Reading the interface between a minibinder and a GlxA family regulator

The starting design is a 64-residue, three-helix minibinder that rests mainly with its first and third helices against a GlxA family transcriptional regulator from Sinorhizobium.

Target, possibly one domain of the protein: MFLKRPGGQTQFSTLLAGQIAQKTPIRAAQDFVPDNLAADLTVAALAKRVGMSERNFSRQFKQEVGMTPADYVESMRLEAGRRLSEDTSIPLKKIAIDIGFSDDVAFRRSFARRFGTSPAAYRRSFGS

Starting binder: MSVPELVFLAQDALDVFVQTGGSEEAYDHFEFALRELRRQAPGMPHIMRFAAHQERRMERARAA

Folding the sequences together gives this model.
Amino acid sequence: MFLKRPGGQTQFSTLLAGQIAQKTPIRAAQDFVPDNLAADLTVAALAKRVGMSERNFSRQFKQEVGMTPADYVESMRLEAGRRLSEDTSIPLKKIAIDIGFSDDVAFRRSFARRFGTSPAAYRRSFGS
Amino acid sequence: MSVPELVFLAQDALDVFVQTGGSEEAYDHFEFALRELRRQAPGMPHIMRFAAHQERRMERARAA
């Protein structure tokens, strides 16, 4: 049986739970990022967190994930920003800080580059 | 499922597939995760690159 029954999302997690204890240092760093978006997520900080040199960390991260650590961090921050823009009324300046951008200009620029529209315009598309 | 959860599911499923020598259930979870990532994040080039990268890793794992 290859297909999942309706409501089987916890089955996915349960079936894979036994393998979580075998996470590589790269996976440990990846797991940390989405739950700590406002933390220091520089390559230096992530590499230190998992006991690796920056060079080895970046190389292995790209090997396993297919992108640089910086690109991964930005992607996770921008995905969170997109969801918060869509699902909440939180001021966009506060969203930028909450997800780890230094300021709302950086957030707006990165968001527009990634999604093709400003966060404000994106949010308005759901409020019509 | 959120994008981070789907990223982890894809990677975990690939790891289980390799560790079990080709579990069909692990392969099904992997395919589900990639389909959902592509559906939810078509405008996120880094996520699309992630998905393509994991697909290549799965293809190599299946060929071995």

Helix 1 runs past the target's Arg27, Gln30, Asp31 and Pro34, while helix 2 touches target Phe12. The following loop and helix 3 meet the target from Gln63 to Glu79 and at Arg114 and Phe115. Every structure and effect on binding here is a computed estimate, and nothing has been measured. Each step makes swaps in the binder and is compared with the baseline, the best design up to that point.

1. What does Q19H do in helix 1, where the binder's Gln19 hydrogen-bonds to the target's own Gln19? The modelled interface is about as good as before, and the baseline stays. His19 finds no lasting partner, which suggests that the original hydrogen bond contributes little.

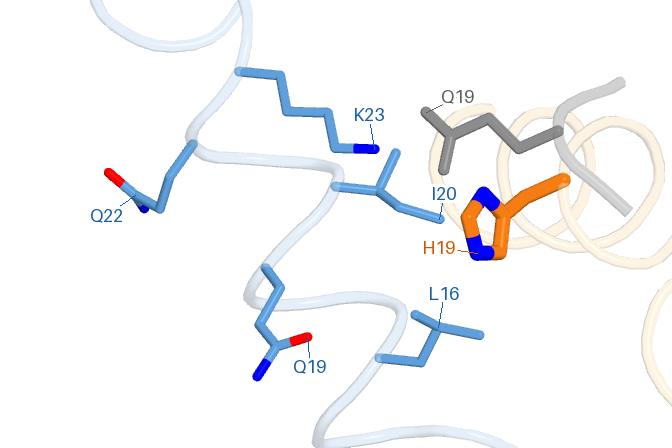
The Q19H swap near target Leu16, Gln19 and Ile20, with the old side chain gray, the new one orange and target residues blue, as in all the close-ups. The close-ups each come from a single predicted structure, whose polar contacts are dashed; the discussion ignores those that don't recur across predictions.

2. Neither Glu24 in binder helix 2 nor Ala41 in the loop has a steady hold on the target, so what follows from E24R with A41S? The pair is predicted to improve binding and becomes the baseline. Arg24 and Ser41 make no steady contact either, leaving the gain unexplained and neither swap singled out.

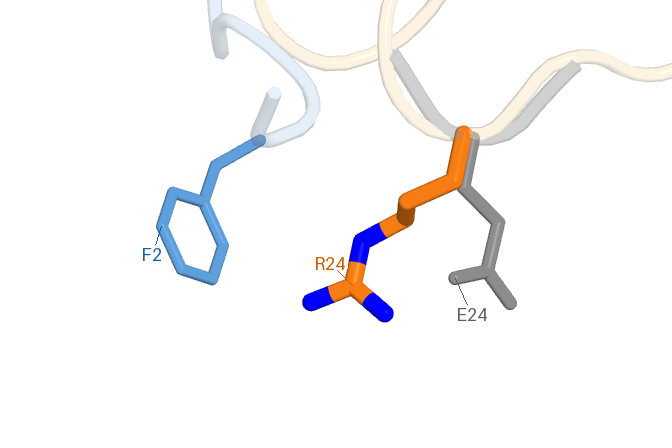
The E24R swap, shown with target Phe2.

3. How does R57Y fare in helix 3, where the binder's Arg57 hydrogen-bonds to the backbone of target Glu64? It scores far below the baseline and is dropped. The binder no longer has a reliably predicted position on the target. Arginine's long, flexible, positive side chain suits a backbone carbonyl, and a rigid tyrosine probably cannot reach it in the same way.

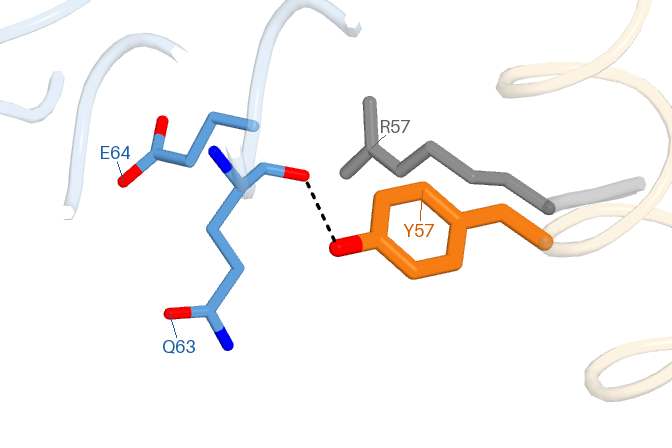
The R57Y swap beside target Gln63 and Glu64.

4. The binder's Met1 grazes target Gln9, and its Val16 packs against target Leu16 and Gln19; what happens with M1Q and V16K? The modelled interface deteriorates, so both are discarded. Neither new residue keeps a steady contact, and binder Asp12 loses its packing on target Ile20. A charged lysine may suit this largely hydrophobic patch poorly, though the two swaps are not separated.

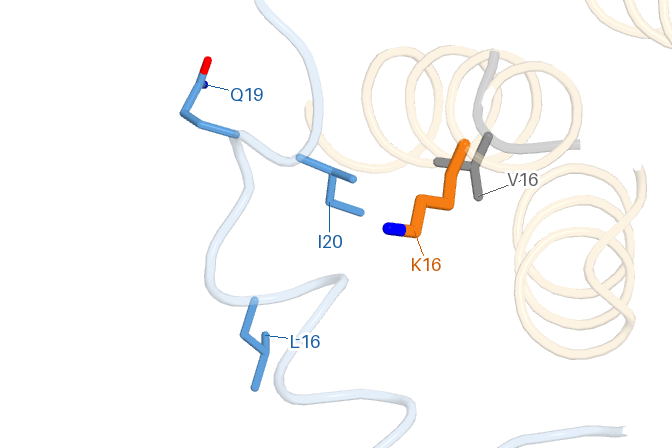
The V16K swap with target Leu16, Gln19 and Ile20.

5. What comes of E25K with F50Y, when binder Glu25 only brushes target Phe12 and Leu15, and binder Phe50 packs on target Val65? This design is far inferior by the score and is set aside. Its placement on the target is uncertain, so there are no dependable contacts to read. Either the charge reversal or a hydroxyl added at a nonpolar contact could be responsible.

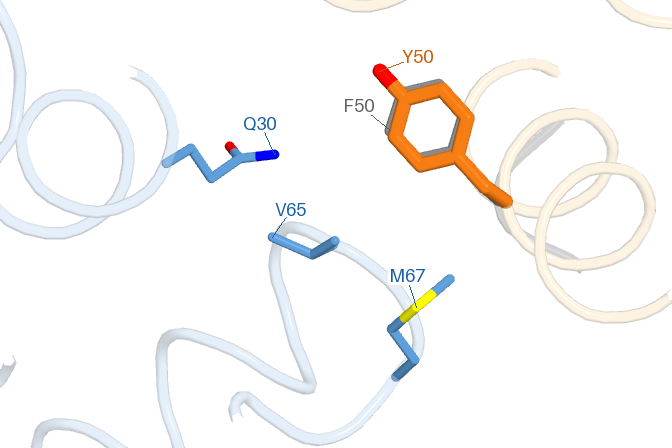
The F50Y swap among target Gln30, Val65 and Met67.

6. How do H29Q and H53N perform together? The binder's His29 lies against target Phe12 and Leu16, while its His53 hydrogen-bonds to the backbone of target Gln63 and packs on Val65 and Gly66. The pair is expected to reduce affinity and is not kept. Asn53 preserves those contacts and adds a bond to the target's Glu64 backbone, but Gln29 merely skims target Phe2, and binder Asp12 leaves target Ile20. The lost packing may outweigh the extra bond, although either swap could be the cause.

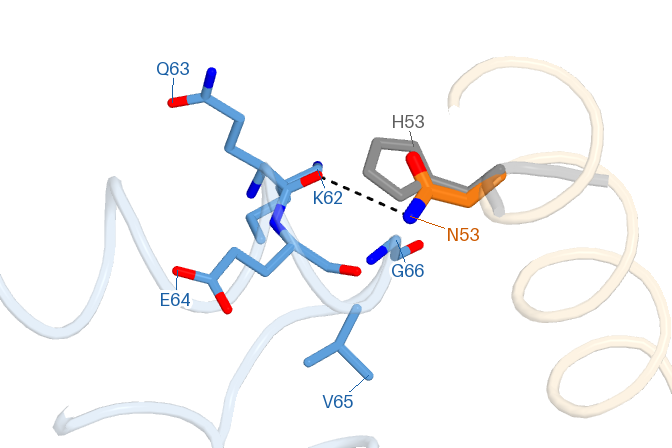
The H53N swap along the target stretch from Lys62 to Gly66.

7. Binder Asp15 forms a salt bridge with target Arg27, and binder Gln19 lightly touches the target's Gln19, Ile20 and Ala21; what is the effect of D15H with Q19Y? The design scores level with the baseline, which stands. Neither new ring engages the target steadily, and several other contacts go, while binder Phe8 gains packing on target Arg27 and binder Glu25 on target Phe12. The salt bridge appears dispensable here, perhaps because these gains offset it.

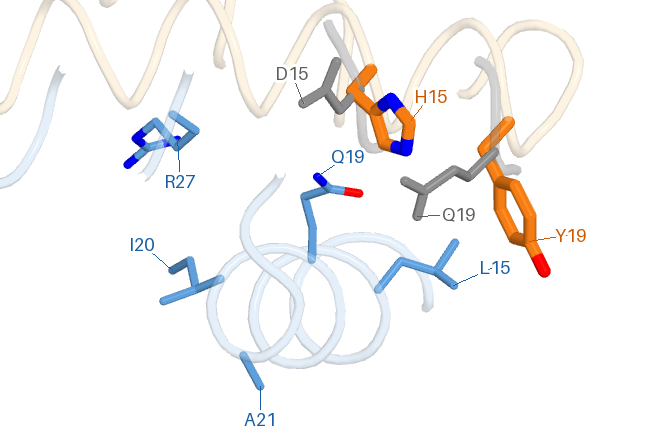
The D15H and Q19Y swaps near target Leu15, Gln19, Ile20 and Arg27.

8. What does R57I do at the spot where binder Arg57 bonds to the target's Glu64 backbone? It is predicted to impair binding severely and is rejected. Ile57 is shorter, has no side-chain donor and makes no steady contact. With both an aromatic and an aliphatic replacement faring so badly, arginine's reach and charged hydrogen-bonding tip seem important.

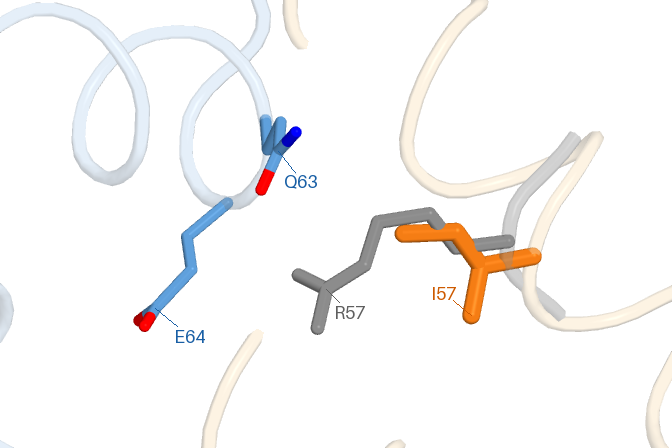
The R57I swap beside target Gln63 and Glu64.

9. Val7 in binder helix 1 is only just in touch with target Gln30, so how does V7M turn out? The modelled interface improves, and Met7 joins the baseline. It packs on target Tyr72 and Met76, although a backbone hydrogen bond from binder Gln40 to target Arg82 disappears. The longer, flexible side chain probably reaches a hydrophobic surface that valine cannot.

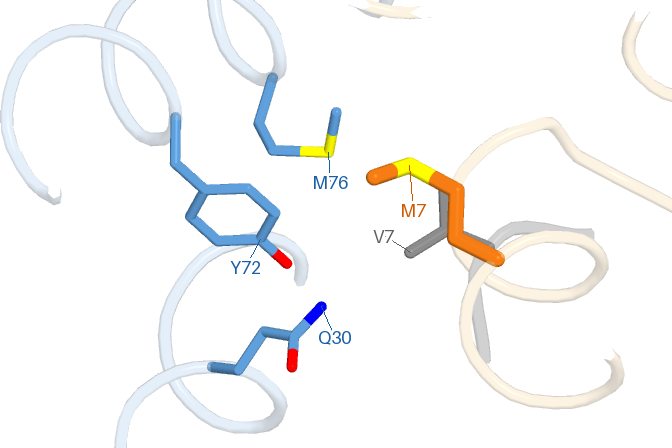
The V7M swap with target Gln30, Tyr72 and Met76.

10. What results from H46I with F50W in helix 3? The binder's His46 packs on target Met67, Asp71 and Arg114 and hydrogen-bonds to the last of these, while its Phe50 rests on target Val65. The combination scores below the baseline and is abandoned. The binder shifts, Ile46 loses target Arg114, and Trp50 bonds to the target's Val65 backbone while packing on Gly66 and Met67. Despite some gains elsewhere, binder Arg49 loses a salt bridge to target Asp71, and binder His53 lets go of target Gln63 and Val65, a plausible source of the decline.

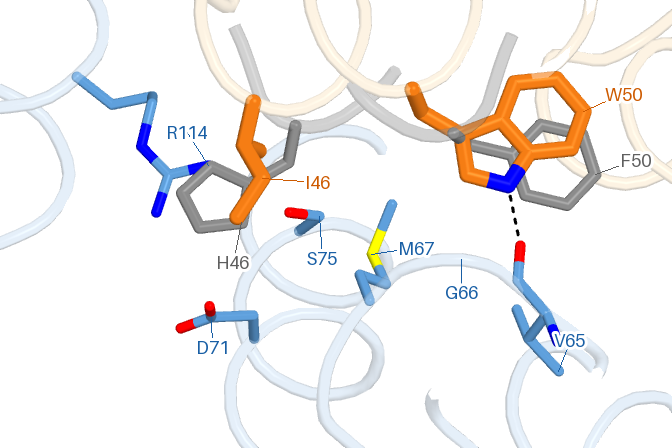
The H46I and F50W swaps with target Val65, Met67, Asp71 and Arg114.

11. Binder Phe8 covers target Gln30, Asp31 and Pro34, and binder Met44 leans on target Phe115; where do F8E and M44V lead? They are expected to reduce affinity sharply, and the baseline is unchanged. Glu8 forms a salt bridge with target Lys23 but sits close to the negative Asp31, while the shorter Val44 hardly reaches target Phe115. Charge repulsion and lost packing may both contribute.

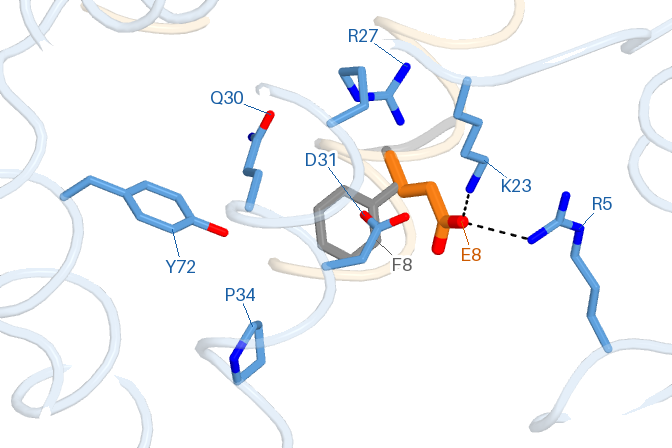
The F8E swap near target Lys23, Gln30, Asp31 and Pro34.

12. What does F50W do by itself, replacing the binder ring that packs on target Val65? It is inferior by the score and is not adopted. Trp50 bonds to the target's Val65 backbone and packs on Met67, and binder Gln54 also gains a backbone bond. However, the links from binder Arg49 to target Asp71 and from binder His53 to target Gln63 break again, and binder Gln11 stops packing on target Arg27. The larger ring seems to unsettle its neighbours, which could account for step 10 too.

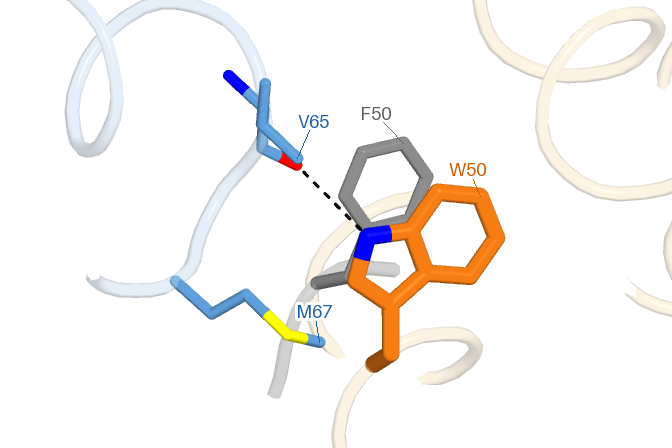
The F50W swap beside target Val65 and Met67.

13. How does H46Y with H53E compare, given that binder His46 meets target Met67, Asp71 and Arg114, and binder His53 meets target Gln63, Val65 and Gly66? Predicted binding is essentially unchanged, and neither swap is carried forward. Tyr46 packs on target Met67 and Ser75, and Glu53 packs on the same three residues as the histidine. Both histidines' hydrogen bonds are gone, so packing may be enough at these positions in this pose.

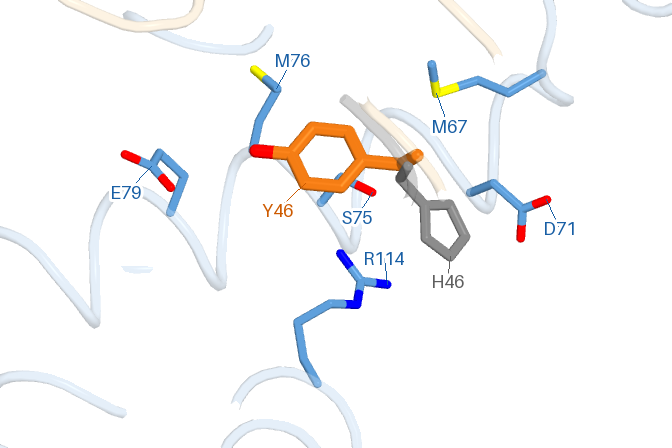
The H46Y swap with target Met67, Asp71, Ser75 and Arg114.

14. And what of H46Q alone, replacing the binder histidine that packs on target Met67, Asp71 and Arg114 and bonds to the arginine? It scores about the same, so the baseline keeps His46. Gln46 retains the packing on target Met67 and the bond to Arg114, and binder Gln40 regains its backbone bond to target Arg82. An amide can apparently stand in for the ring here.

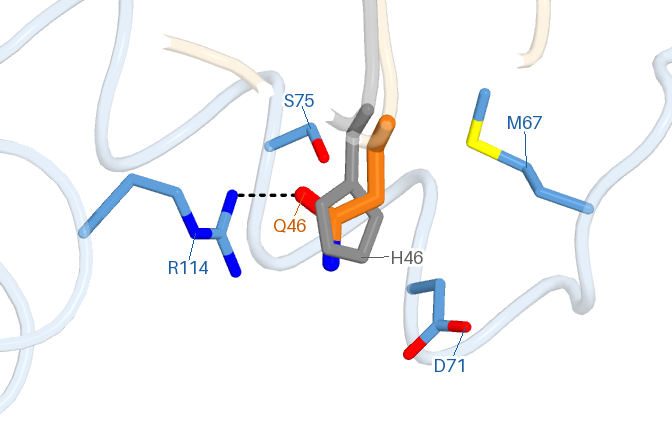
The H46Q swap with target Met67, Asp71, Ser75 and Arg114.

15. With binder Phe8 lying on target Gln30, Asp31 and Pro34, and binder His29 on target Leu16, what do F8R and H29Q bring? The pair is expected to enhance affinity and becomes the baseline. Arg8 forms a salt bridge with target Asp31, and Gln29 packs on target Phe12. The binder also shifts, with its Ser41 now hydrogen-bonding to target Arg82 and its His46 to target Glu79. Set beside step 11, this suggests that a positive charge suits position 8, though neither step isolates that swap.

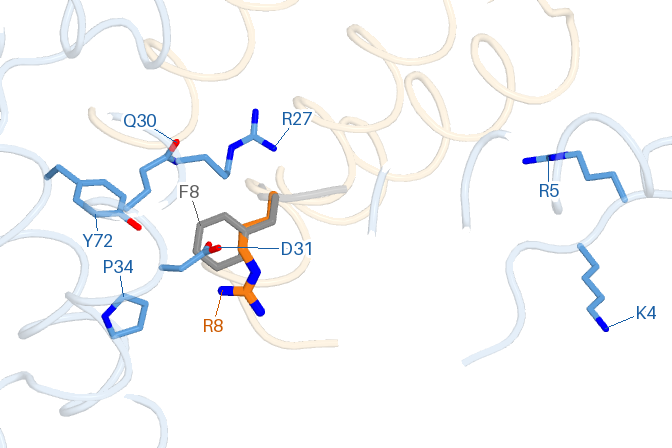
The F8R swap near target Arg27, Gln30, Asp31 and Pro34.

16. What happens with P45R and H46Q, now that binder Pro45 has no steady contact and binder His46 packs on target Ser75 and Arg114 and bonds to Glu79 and Arg114? The modelled interface deteriorates, and both swaps are left behind. Arg45 finds no partner, Gln46 only packs on target Met67 and Asp71, and binder Ser41 loses target Arg82. H46Q is neutral in step 14, so the shifted pose may depend more on histidine, or removing the proline may disturb the start of helix 3.

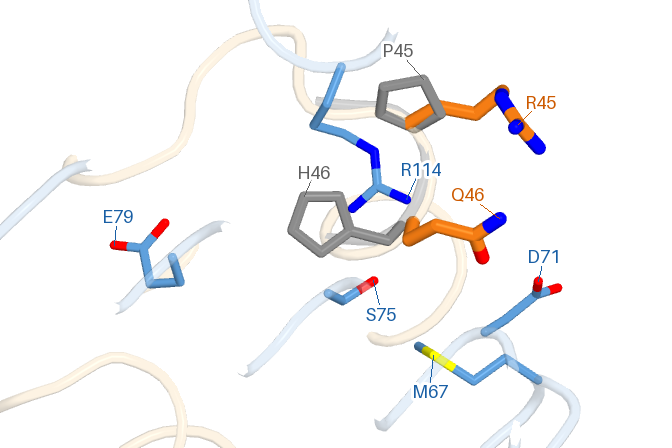
The P45R and H46Q swaps with target Met67, Asp71, Glu79 and Arg114.

17. Binder Met44 packs on target Phe115, and binder Gln54 bonds to the target's Glu64 backbone; how do M44F and Q54W fare? They are predicted to impair binding, and the baseline holds. Phe44 adds packing on target Arg114, and Trp54 keeps the backbone bond while packing on Glu64. Yet binder Ser41 loses target Arg82, binder His46 trades target Ser75 and Glu79 for Met67, and binder Arg8 nears the like-charged target Arg27. The added bulk may displace these polar contacts, but its source is not isolated.

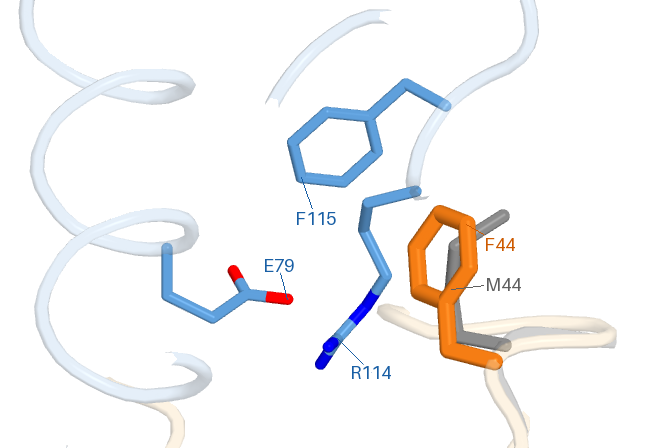
The M44F swap with target Glu79, Arg114 and Phe115.

The best design overall comes from step 15 and carries V7M, F8R, E24R, H29Q and A41S. It scores far above the starting design, and its interface is predicted with confidence.

Final binder: MSVPELMRLAQDALDVFVQTGGSREAYDQFEFALRELRRQSPGMPHIMRFAAHQERRMERARAA

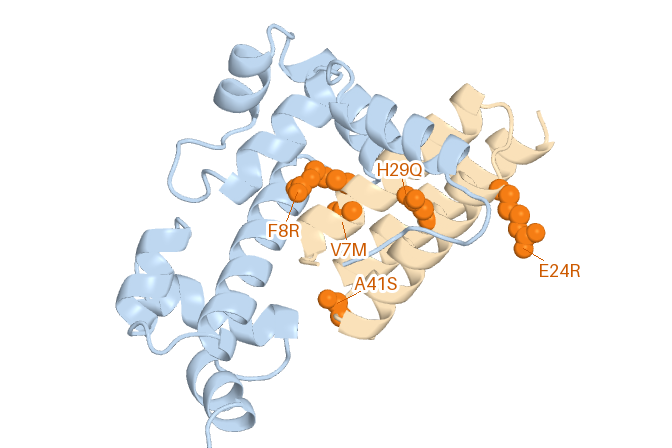
The whole final complex, with the target pale blue, the binder pale orange and side chains that differ from the start as orange spheres.

What does this target want? In helix 1, the predictions favor a long hydrophobic side chain at binder position 7, against target Tyr72 and Met76, and probably a positive one at position 8, facing target Asp31. Binder Val3 and Pro4 add packing, Gln11 bonds to target Gln30, and Asp12 and Asp15 pair with target Arg27, though Asp15 seems replaceable.

In helix 3, they favor arginine at binder position 57 for the target's Glu64 backbone and phenylalanine at position 50 on target Val65. Binder Arg49 pairs with target Asp71, while His53 and Gln54 bond to the target's backbone. Around the loop, the preferred arrangement has binder Met44 on target Phe115, with the polar Ser41 and His46 bonding to target Arg82, Glu79 and Arg114.

The predictions argue most directly against tyrosine or isoleucine at binder position 57 and tryptophan at 50. From paired swaps, they also caution against an acid at 8, lysine at 16, tyrosine at 50, and a shorter or bulkier residue at 44. A new contact can come with the loss of several nearby, so judge each swap across the whole interface.